# Editing a nanobody against Embleya arsenate reductase

This site on arsenate reductase from Embleya posed a mixed chemical problem. Its helices, strands and loops set acidic side chains and exposed backbone beside leucines, valines and a histidine. A binder had to cover the greasy surfaces while compensating polar groups for the water they lost.

Target sequence: MEVWLNPACSKCRAAVDLLDAEGASYTVRRYLEEPPSGAGIEAVLGRLGLEPWDFTRLGEAVAAELGIADWGREAGDRARWVAALAAHPVLIQRPIITADDGHAVVGRSPEAVRSVLG

Starting nanobody: QVQLVESGGGSVQAGGSLRLSCAASGSTSNIRLMGWYRQAPGKQRELVAAILSNGDTNYADFVKGRFTISRDNAKNTVYLQMNSLKPEDTAVYYCKAIVLEDRRLPEHEAYWGQGTQVTVSS

In silico complex, binder last:
């Protein structure tokens, strides 16, 4: 089990607290310090079952600078969104929890976090 | 809401085979993953095998090569073919489904079956 997190994020702390209370074993990736590649972002999107615009933090200053909220959201637009997330990891919604069974969740609710447990 | 029904458990001699089935019913269009977990007496529940909706499979190291997970999309059913069974495979086997809500993140939910007993005699 791997957790992509920002330690300053309250939802990340809540997710880790729940995993700890359940006795789960996990590794931490501080994705702002160790940014994922475009291929890494594509892999996690496949595990999430999401499109890149589904987990982009549109409230970030860089989102406004890019005008990313106005970008197309069709299959032909995916590569542009993935490139933006790779270049600006602050845009990635967190935490992302990859379960041992291969699915991933955006762990912002207790239900989502519990879904990764065995 | 998703409901999971396991079948195909039972008793078998070491070296034998069993095929487990898990049929999903209810709101099945958003199932992201189906898989099998097992729990032996006094042990934690552990992953056996899982299949994602895109067809990708994951196997625990200890069952790789002996077990095969497959899916019938028309029936929303996954199968676990278990070959070369060993006494240490004796456990209750549980089906799990992960459902993804398309409306808003993070709307993932886990559903579990009731479990089916597998007993492997030496």
């Amino acid at each position: 089990m791997e957790v992509w997190l920002n330690p300053a994020c309250s939802k990340c702390r809540a997710a880790v607290d729940l995993l700890d209370a359940e006795g789960a074993s996990y590794t931490v990736r501080r994705y702002l310090e160790e940014p994922p590649s475009g291929a890494g972002i594509e892999a996690v999107l496949g595990r999430l079952g999401l499109e890149p615009w589904d987990f982009t933090r549109l409230g970030e200053a860089v989102a406004a600078e890019l005008g990313i909220a106005d970008w197309g959201r069709e299959a032909g637009d995916r590569a542009r969104w993935v490139a933006a997330l790779a270049a600006h990891p602050v845009l990635i919604q967190r935490p992302i929890i990859t379960a041992d069974d291969g699915h991933a969740v955006v762990g912002r609710s207790p239900e989502a976090v519990r879904s990764v447990l065995g | 809401q998703v409901q999971l029904v396991e079948s195909g458990g039972g008793s078998v001699q070491a070296g034998g085979s069993l095929r487990l089935s898990c049929a999903a019913s209810g709101s099945t269009s958003n199932i992201r993953l189906m898989g099998w977990y097992r729990q032996a007496p006094g042990k934690q529940r552990e992953l056996v095998a899982a299949i994602l909706s895109n067809g990708d499979t994951n196997y625990a190291d200890f069952v790789k090569g002996r077990f095969t997970i497959s899916r019938d999309n028309a029936k929303n059913t996954v199968y676990l073919q278990m070959n070369s069974l060993k006494p240490e495979d004796t456990a209750v086997y549980y089906c799990k489904a992960i459902v993804l809500e398309d409306r808003r993140l993070p709307e993932h939910e886990a559903y579990w079956g009731q479990g089916t007993q597998v007993t492997v005699s030496s």

All structures and binding changes here were predicted by a computational model, not observed. Numbering runs sequentially along each chain, with no antibody scheme.

At the start, binder Tyr37 and Asn58 hydrogen-bonded to target Asp101, and binder Lys96 formed a salt bridge with it. The nanobody's third binding loop, CDR3, lay against target Leu50, His103, Val105, Val106 and Ser115. Each variant was built from and compared with the best design so far, called the baseline.

## Isoleucine 98 to glutamine

Binder Ile98, in CDR3, rested against target His103. When its edit to glutamine was modeled, the complex was greatly destabilized. No reliable pose emerged, but a flexible amide may have been a poor substitute for compact hydrocarbon against the histidine ring.

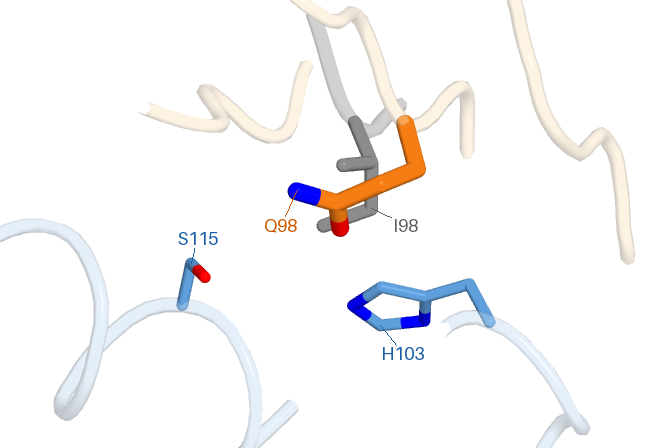
Isoleucine 98 to glutamine, with the old side chain in gray, the new one in orange, and target His103 and Ser115 in blue. Throughout, dashed lines are the polar contacts of just the one model drawn; the text follows the consensus of the predictions, so the two can differ.

## Leucine 52 to glutamate

Binder Leu52, in CDR2, touched target Gly102. Introducing glutamate there sharply lowered predicted affinity. The variant could not be placed with confidence, though a carboxylate would plausibly be costly to strip of water beside a glycine.

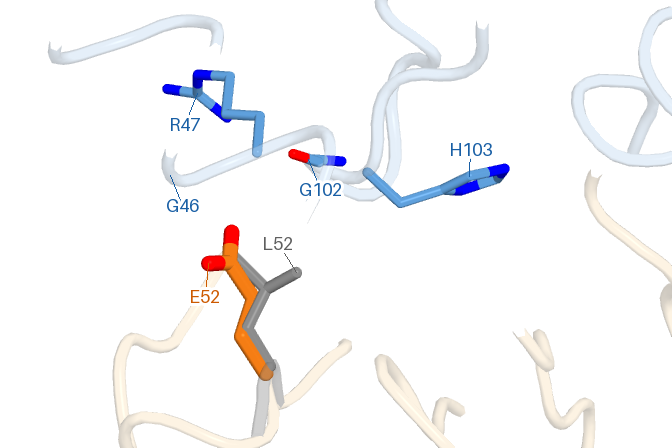
Leucine 52 to glutamate, overlaid on the baseline pose, with target Gly46, Arg47, Gly102 and His103.

## Leucine 52 to arginine

This edit gave the same leucine's place, beside target Gly102, to a positive charge. Per the model, arginine probably lowered affinity a great deal. The pose was again uncertain. With both charges disfavored, the loss of nonpolar packing seemed a likelier cause than the sign of the charge.

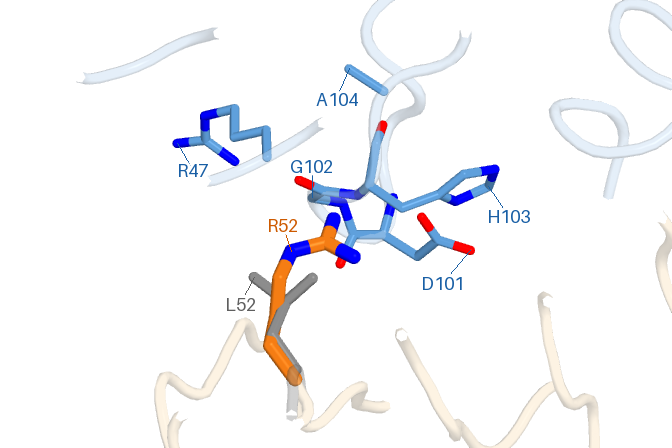
Leucine 52 to arginine, overlaid on the baseline pose, with target Arg47 and Asp101 through Ala104.

## Leucine 52 to asparagine

Asparagine offered a neutral, polar replacement for the leucine touching target Gly102. Placed in the baseline, it shifted predicted binding very unfavorably. No dependable pose was found, but the result suggested that polarity was unwelcome here even without charge.

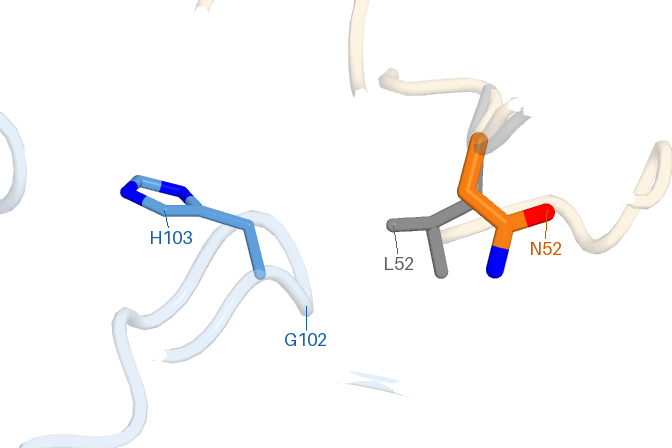
Leucine 52 to asparagine, overlaid on the baseline pose, with target Gly102 and His103.

## Leucine 33 to phenylalanine

Binder Leu33, in CDR1, lay against target Asp101 and His103. The model estimated that phenylalanine boosted binding greatly, and this variant became the baseline.

The ring kept both partners, perhaps covering them better with its broad, flat face. Its surroundings also shifted: binder Tyr37 gained packing against target Asp101, and binder Arg103 against target Asp54. Binder Ala50 and Asn58 stopped packing against target Asp101, and binder Leu52 left target Gly102. Some of the benefit may therefore have come from the interface settling differently.

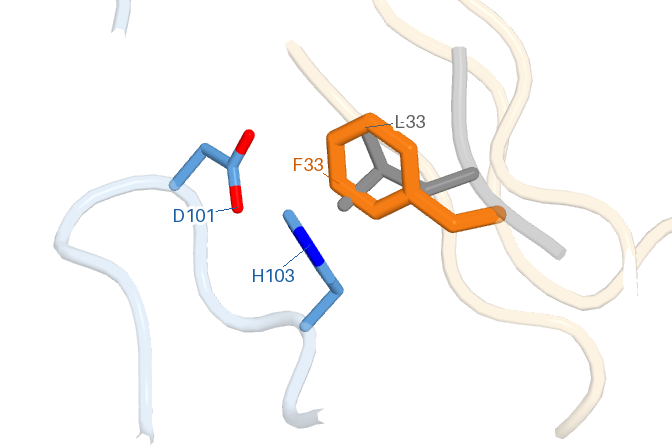
Leucine 33 to phenylalanine, with target Asp101 and His103.

## Proline 106 to histidine

In the Phe33 baseline, binder Pro106 in CDR3 nestled against target Leu50 and Val106. When histidine was introduced, predicted binding was severely weakened.

Histidine kept target Val106 but traded Leu50 for Phe55. Although some contacts formed elsewhere, binder Leu100 lost target Leu50, and binder Arg103 lost its packing against target Asp54. Proline restricts the backbone, so removing it may have unsettled the loop.

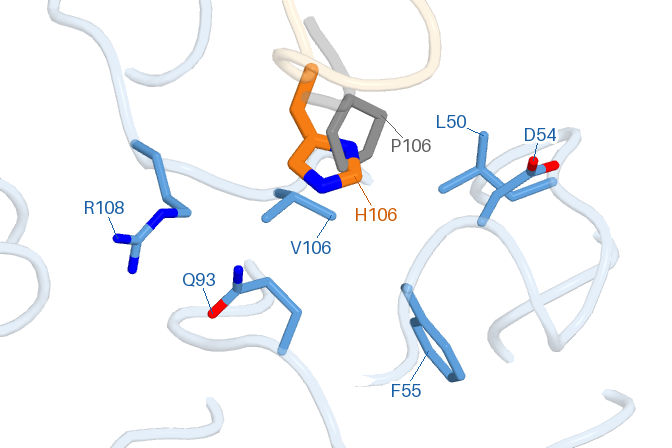
Proline 106 to histidine, with target residues including Leu50, Phe55 and Val106.

## Arginine 103 to glutamate

Binder Arg103, in CDR3, leaned on target Asp54 and formed a salt bridge with it. When the edit to glutamate was modeled, the complex was strongly destabilized.

Glutamate found no lasting partner, probably because attraction to the aspartate had become repulsion. Binder Lys96 also lost its hydrogen bond to the target Leu117 backbone, and binder Glu109 parted from target Glu111.

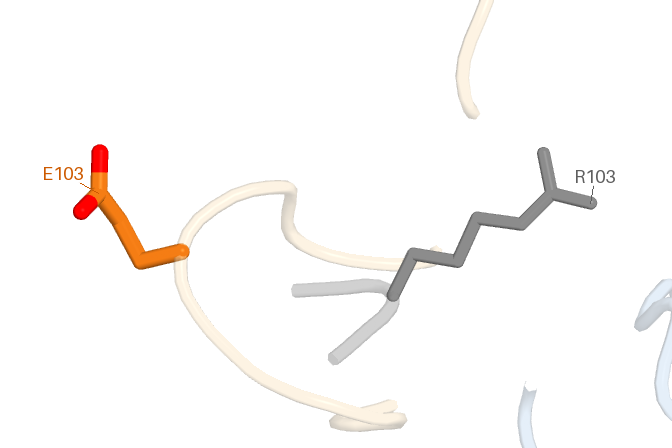
Arginine 103 to glutamate, with the earlier binder overlaid on the variant's pose and no target residues drawn.

## Proline 106 to phenylalanine

This edit replaced the proline touching target Leu50 and Val106 with a large nonpolar ring. Introducing phenylalanine lowered computed affinity steeply.

The ring kept both partners and also reached target Phe55, Gln93 and Arg108. Amid other shifts, however, binder Leu100 lost target Leu50, and binder Lys96 lost its bond to target Leu117. The added contacts apparently could not repay the disturbance to the loop.

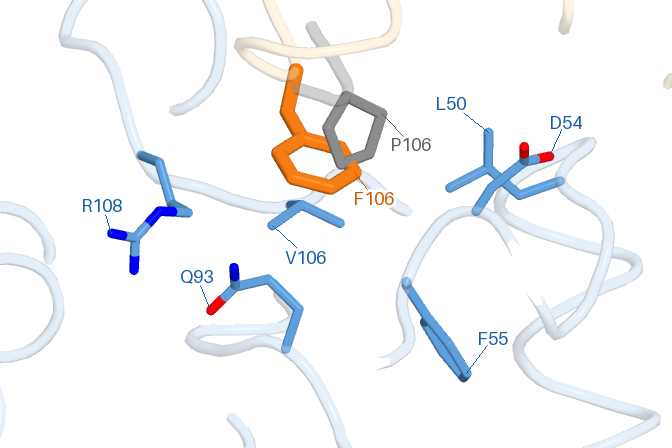
Proline 106 to phenylalanine, with target Leu50, Asp54, Phe55, Gln93, Val106 and Arg108.

## Leucine 52 to asparagine, alongside Phe33

In the Phe33 baseline, binder Leu52 rested on target His103. Per the model, asparagine in this setting probably lowered affinity by a wide margin.

It only grazed target Gly46, Arg47, Gly102 and His103, and binder Lys96 lost its bond to target Leu117. Leucine's nonpolar bulk seemed to matter even with a different partner.

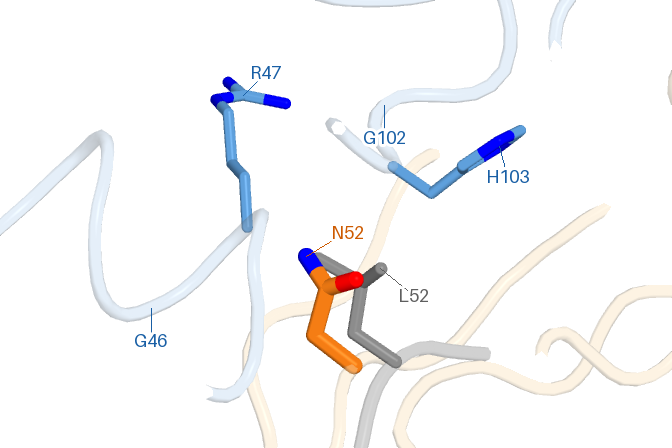
Leucine 52 to asparagine, with target Gly46, Arg47, Gly102 and His103.

## Asparagine 54 to serine

Binder Asn54, in CDR2, only brushed target Gly46. Serine, placed in the baseline, shifted predicted binding very unfavorably. No trustworthy pose emerged, and the faint original contact did not explain so large a loss.

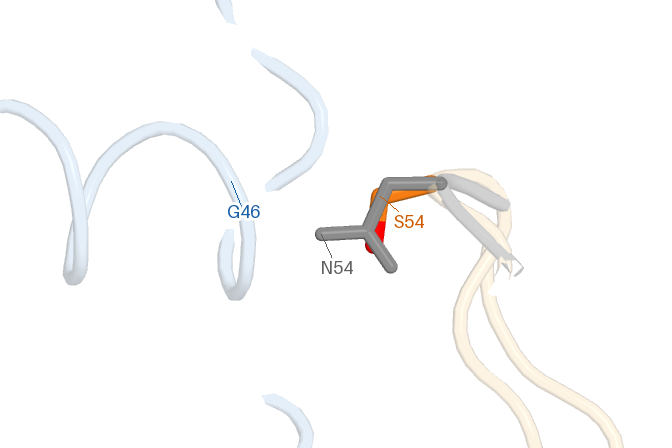
Asparagine 54 to serine, with target Gly46.

## Isoleucine 98 to leucine

Binder Ile98, still against target His103, was exchanged for its isomer. The model estimated that leucine greatly diminished binding, and it gave no secure pose. Since size and greasiness were preserved, shape was the likely cause: isoleucine branches at the beta carbon, next to the backbone, and leucine one carbon farther out.

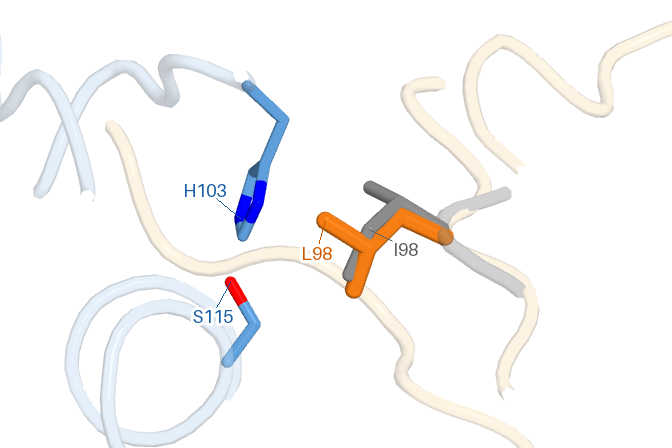
Isoleucine 98 to leucine, overlaid on the baseline pose, with target His103 and Ser115.

## Isoleucine 98 to valine

This edit shortened the side chain touching target His103 by one carbon. When valine was introduced, predicted binding improved, and Val98 joined Phe33 in the baseline.

Valine still lay against target His103, so the contacts alone did not explain the gain. Unlike glutamine and leucine, it kept the beta branch, and its smaller size may have eased the fit.

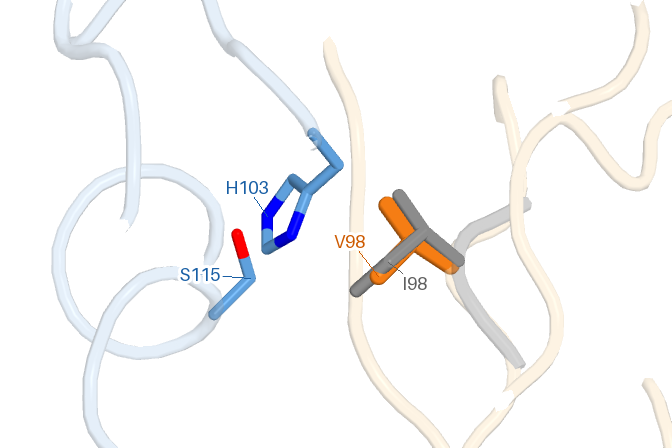
Isoleucine 98 to valine, with target His103 and Ser115.

## Glutamate 109 to tyrosine

Binder Glu109, in CDR3, sat against another acid, target Glu111. When the edit to tyrosine was modeled, the complex was greatly destabilized. Tyrosine touched the same residue, leaving the loss unexplained by contacts. Removing an apparent charge mismatch was no guarantee of improvement.

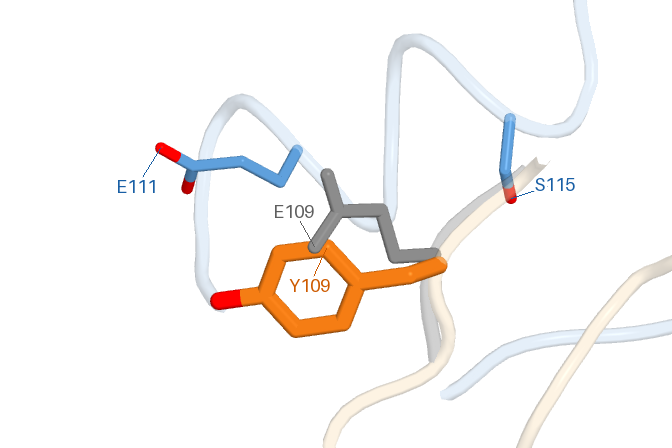
Glutamate 109 to tyrosine, with target Glu111 and Ser115.

## Proline 106 to leucine

Binder Pro106 still touched target Leu50 and Val106. Introducing leucine lowered predicted affinity.

Leucine kept both contacts, and binder Val98 reached target Ser115. Binder His108 exchanged its hydrogen bond to the target Leu48 backbone for a backbone bond with target Ala112, while binder Leu100 again lost target Leu50. Even a nonaromatic replacement appeared to rearrange the loop.

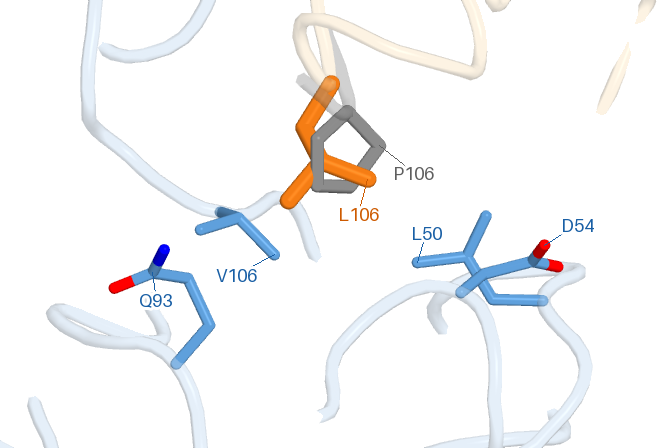
Proline 106 to leucine, with target Leu50, Asp54, Gln93 and Val106.

## Proline 106 to phenylalanine, alongside Val98

Phenylalanine replaced the proline against target Leu50 and Val106, this time in the Val98 baseline. Per the model, it probably lowered affinity, a clear loss though milder than before.

The ring added target Asp54, Phe55, Gln93 and Arg108 to those partners, but binder His108 lost its bond to target Leu48. As with every replacement of this proline, binder Leu100 left target Leu50, suggesting a shared cost in loop shape.

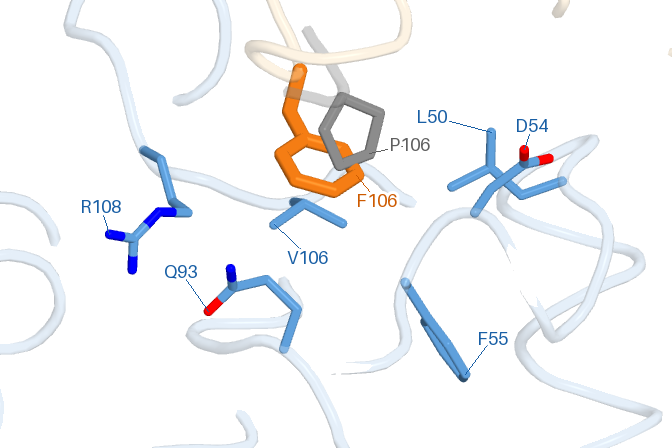
Proline 106 to phenylalanine, with target Leu50, Asp54, Phe55, Gln93, Val106 and Arg108.

## Histidine 108 to tryptophan

Binder His108, in CDR3, hydrogen-bonded to the target Leu48 backbone and touched target Val105. Tryptophan, placed in the baseline, left predicted binding about where it was and was not carried forward.

The larger ring spread over target Leu48, Leu50, Val105, Val106 and Ala112 but lacked the hydrogen bond. The extra packing and the lost bond may have roughly canceled.

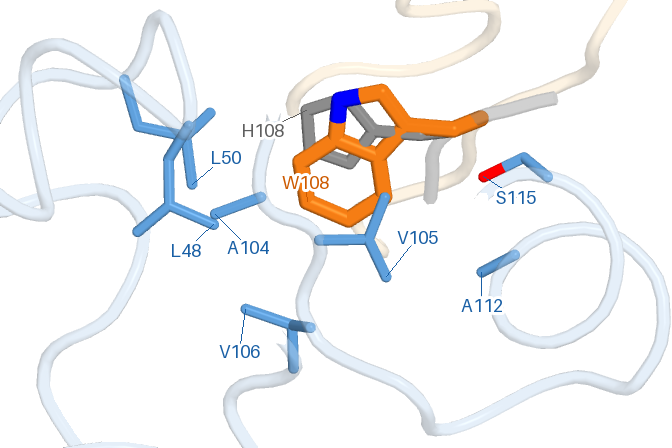
Histidine 108 to tryptophan, with target residues including Leu48, Leu50, Val105, Val106 and Ala112.

## Leucine 33 to phenylalanine with isoleucine 98 to valine

The best design overall carried these two edits. It was predicted to bind far better than the starting nanobody, with a confidently modeled interface.

Final sequence: QVQLVESGGGSVQAGGSLRLSCAASGSTSNIRFMGWYRQAPGKQRELVAAILSNGDTNYADFVKGRFTISRDNAKNTVYLQMNSLKPEDTAVYYCKAVVLEDRRLPEHEAYWGQGTQVTVSS

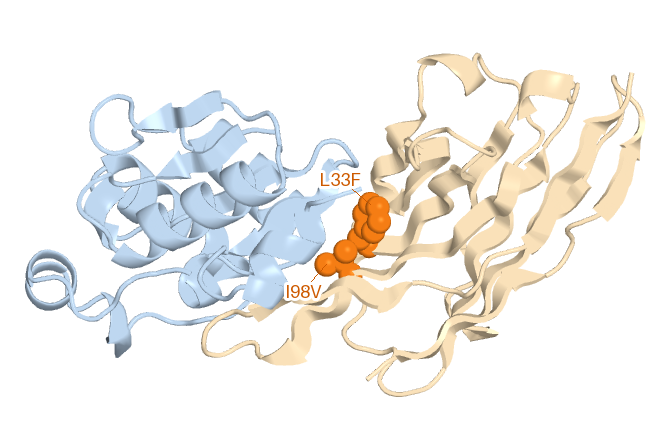
The whole final complex, with the target in pale blue, the binder in pale orange, and binder Phe33 and Val98 as orange spheres.

## What this target wanted from a binder

The predictions favored nonpolar side chains of particular shapes around target His103: an aromatic ring at binder position 33, leucine at 52, and a small, beta-branched valine at 98. Polar anchors accompanied this cluster. Binder Tyr37, Asn58 and Lys96 held target Asp101, although no edit tested them, and a positive charge at binder position 103 suited target Asp54.

Against target Leu50 and Val106, the predictions favored proline at binder position 106, probably because it kept its loop neighbors in place. Binder position 108 accepted either histidine or tryptophan.

The edits to avoid in the binder were polar or charged residues at 52, glutamine or leucine at 98, charge reversal at 103, and bulkier residues at 106, even when they touched more of the target. Serine at 54 and tyrosine at 109 were also strongly disfavored, for reasons the contacts did not reveal.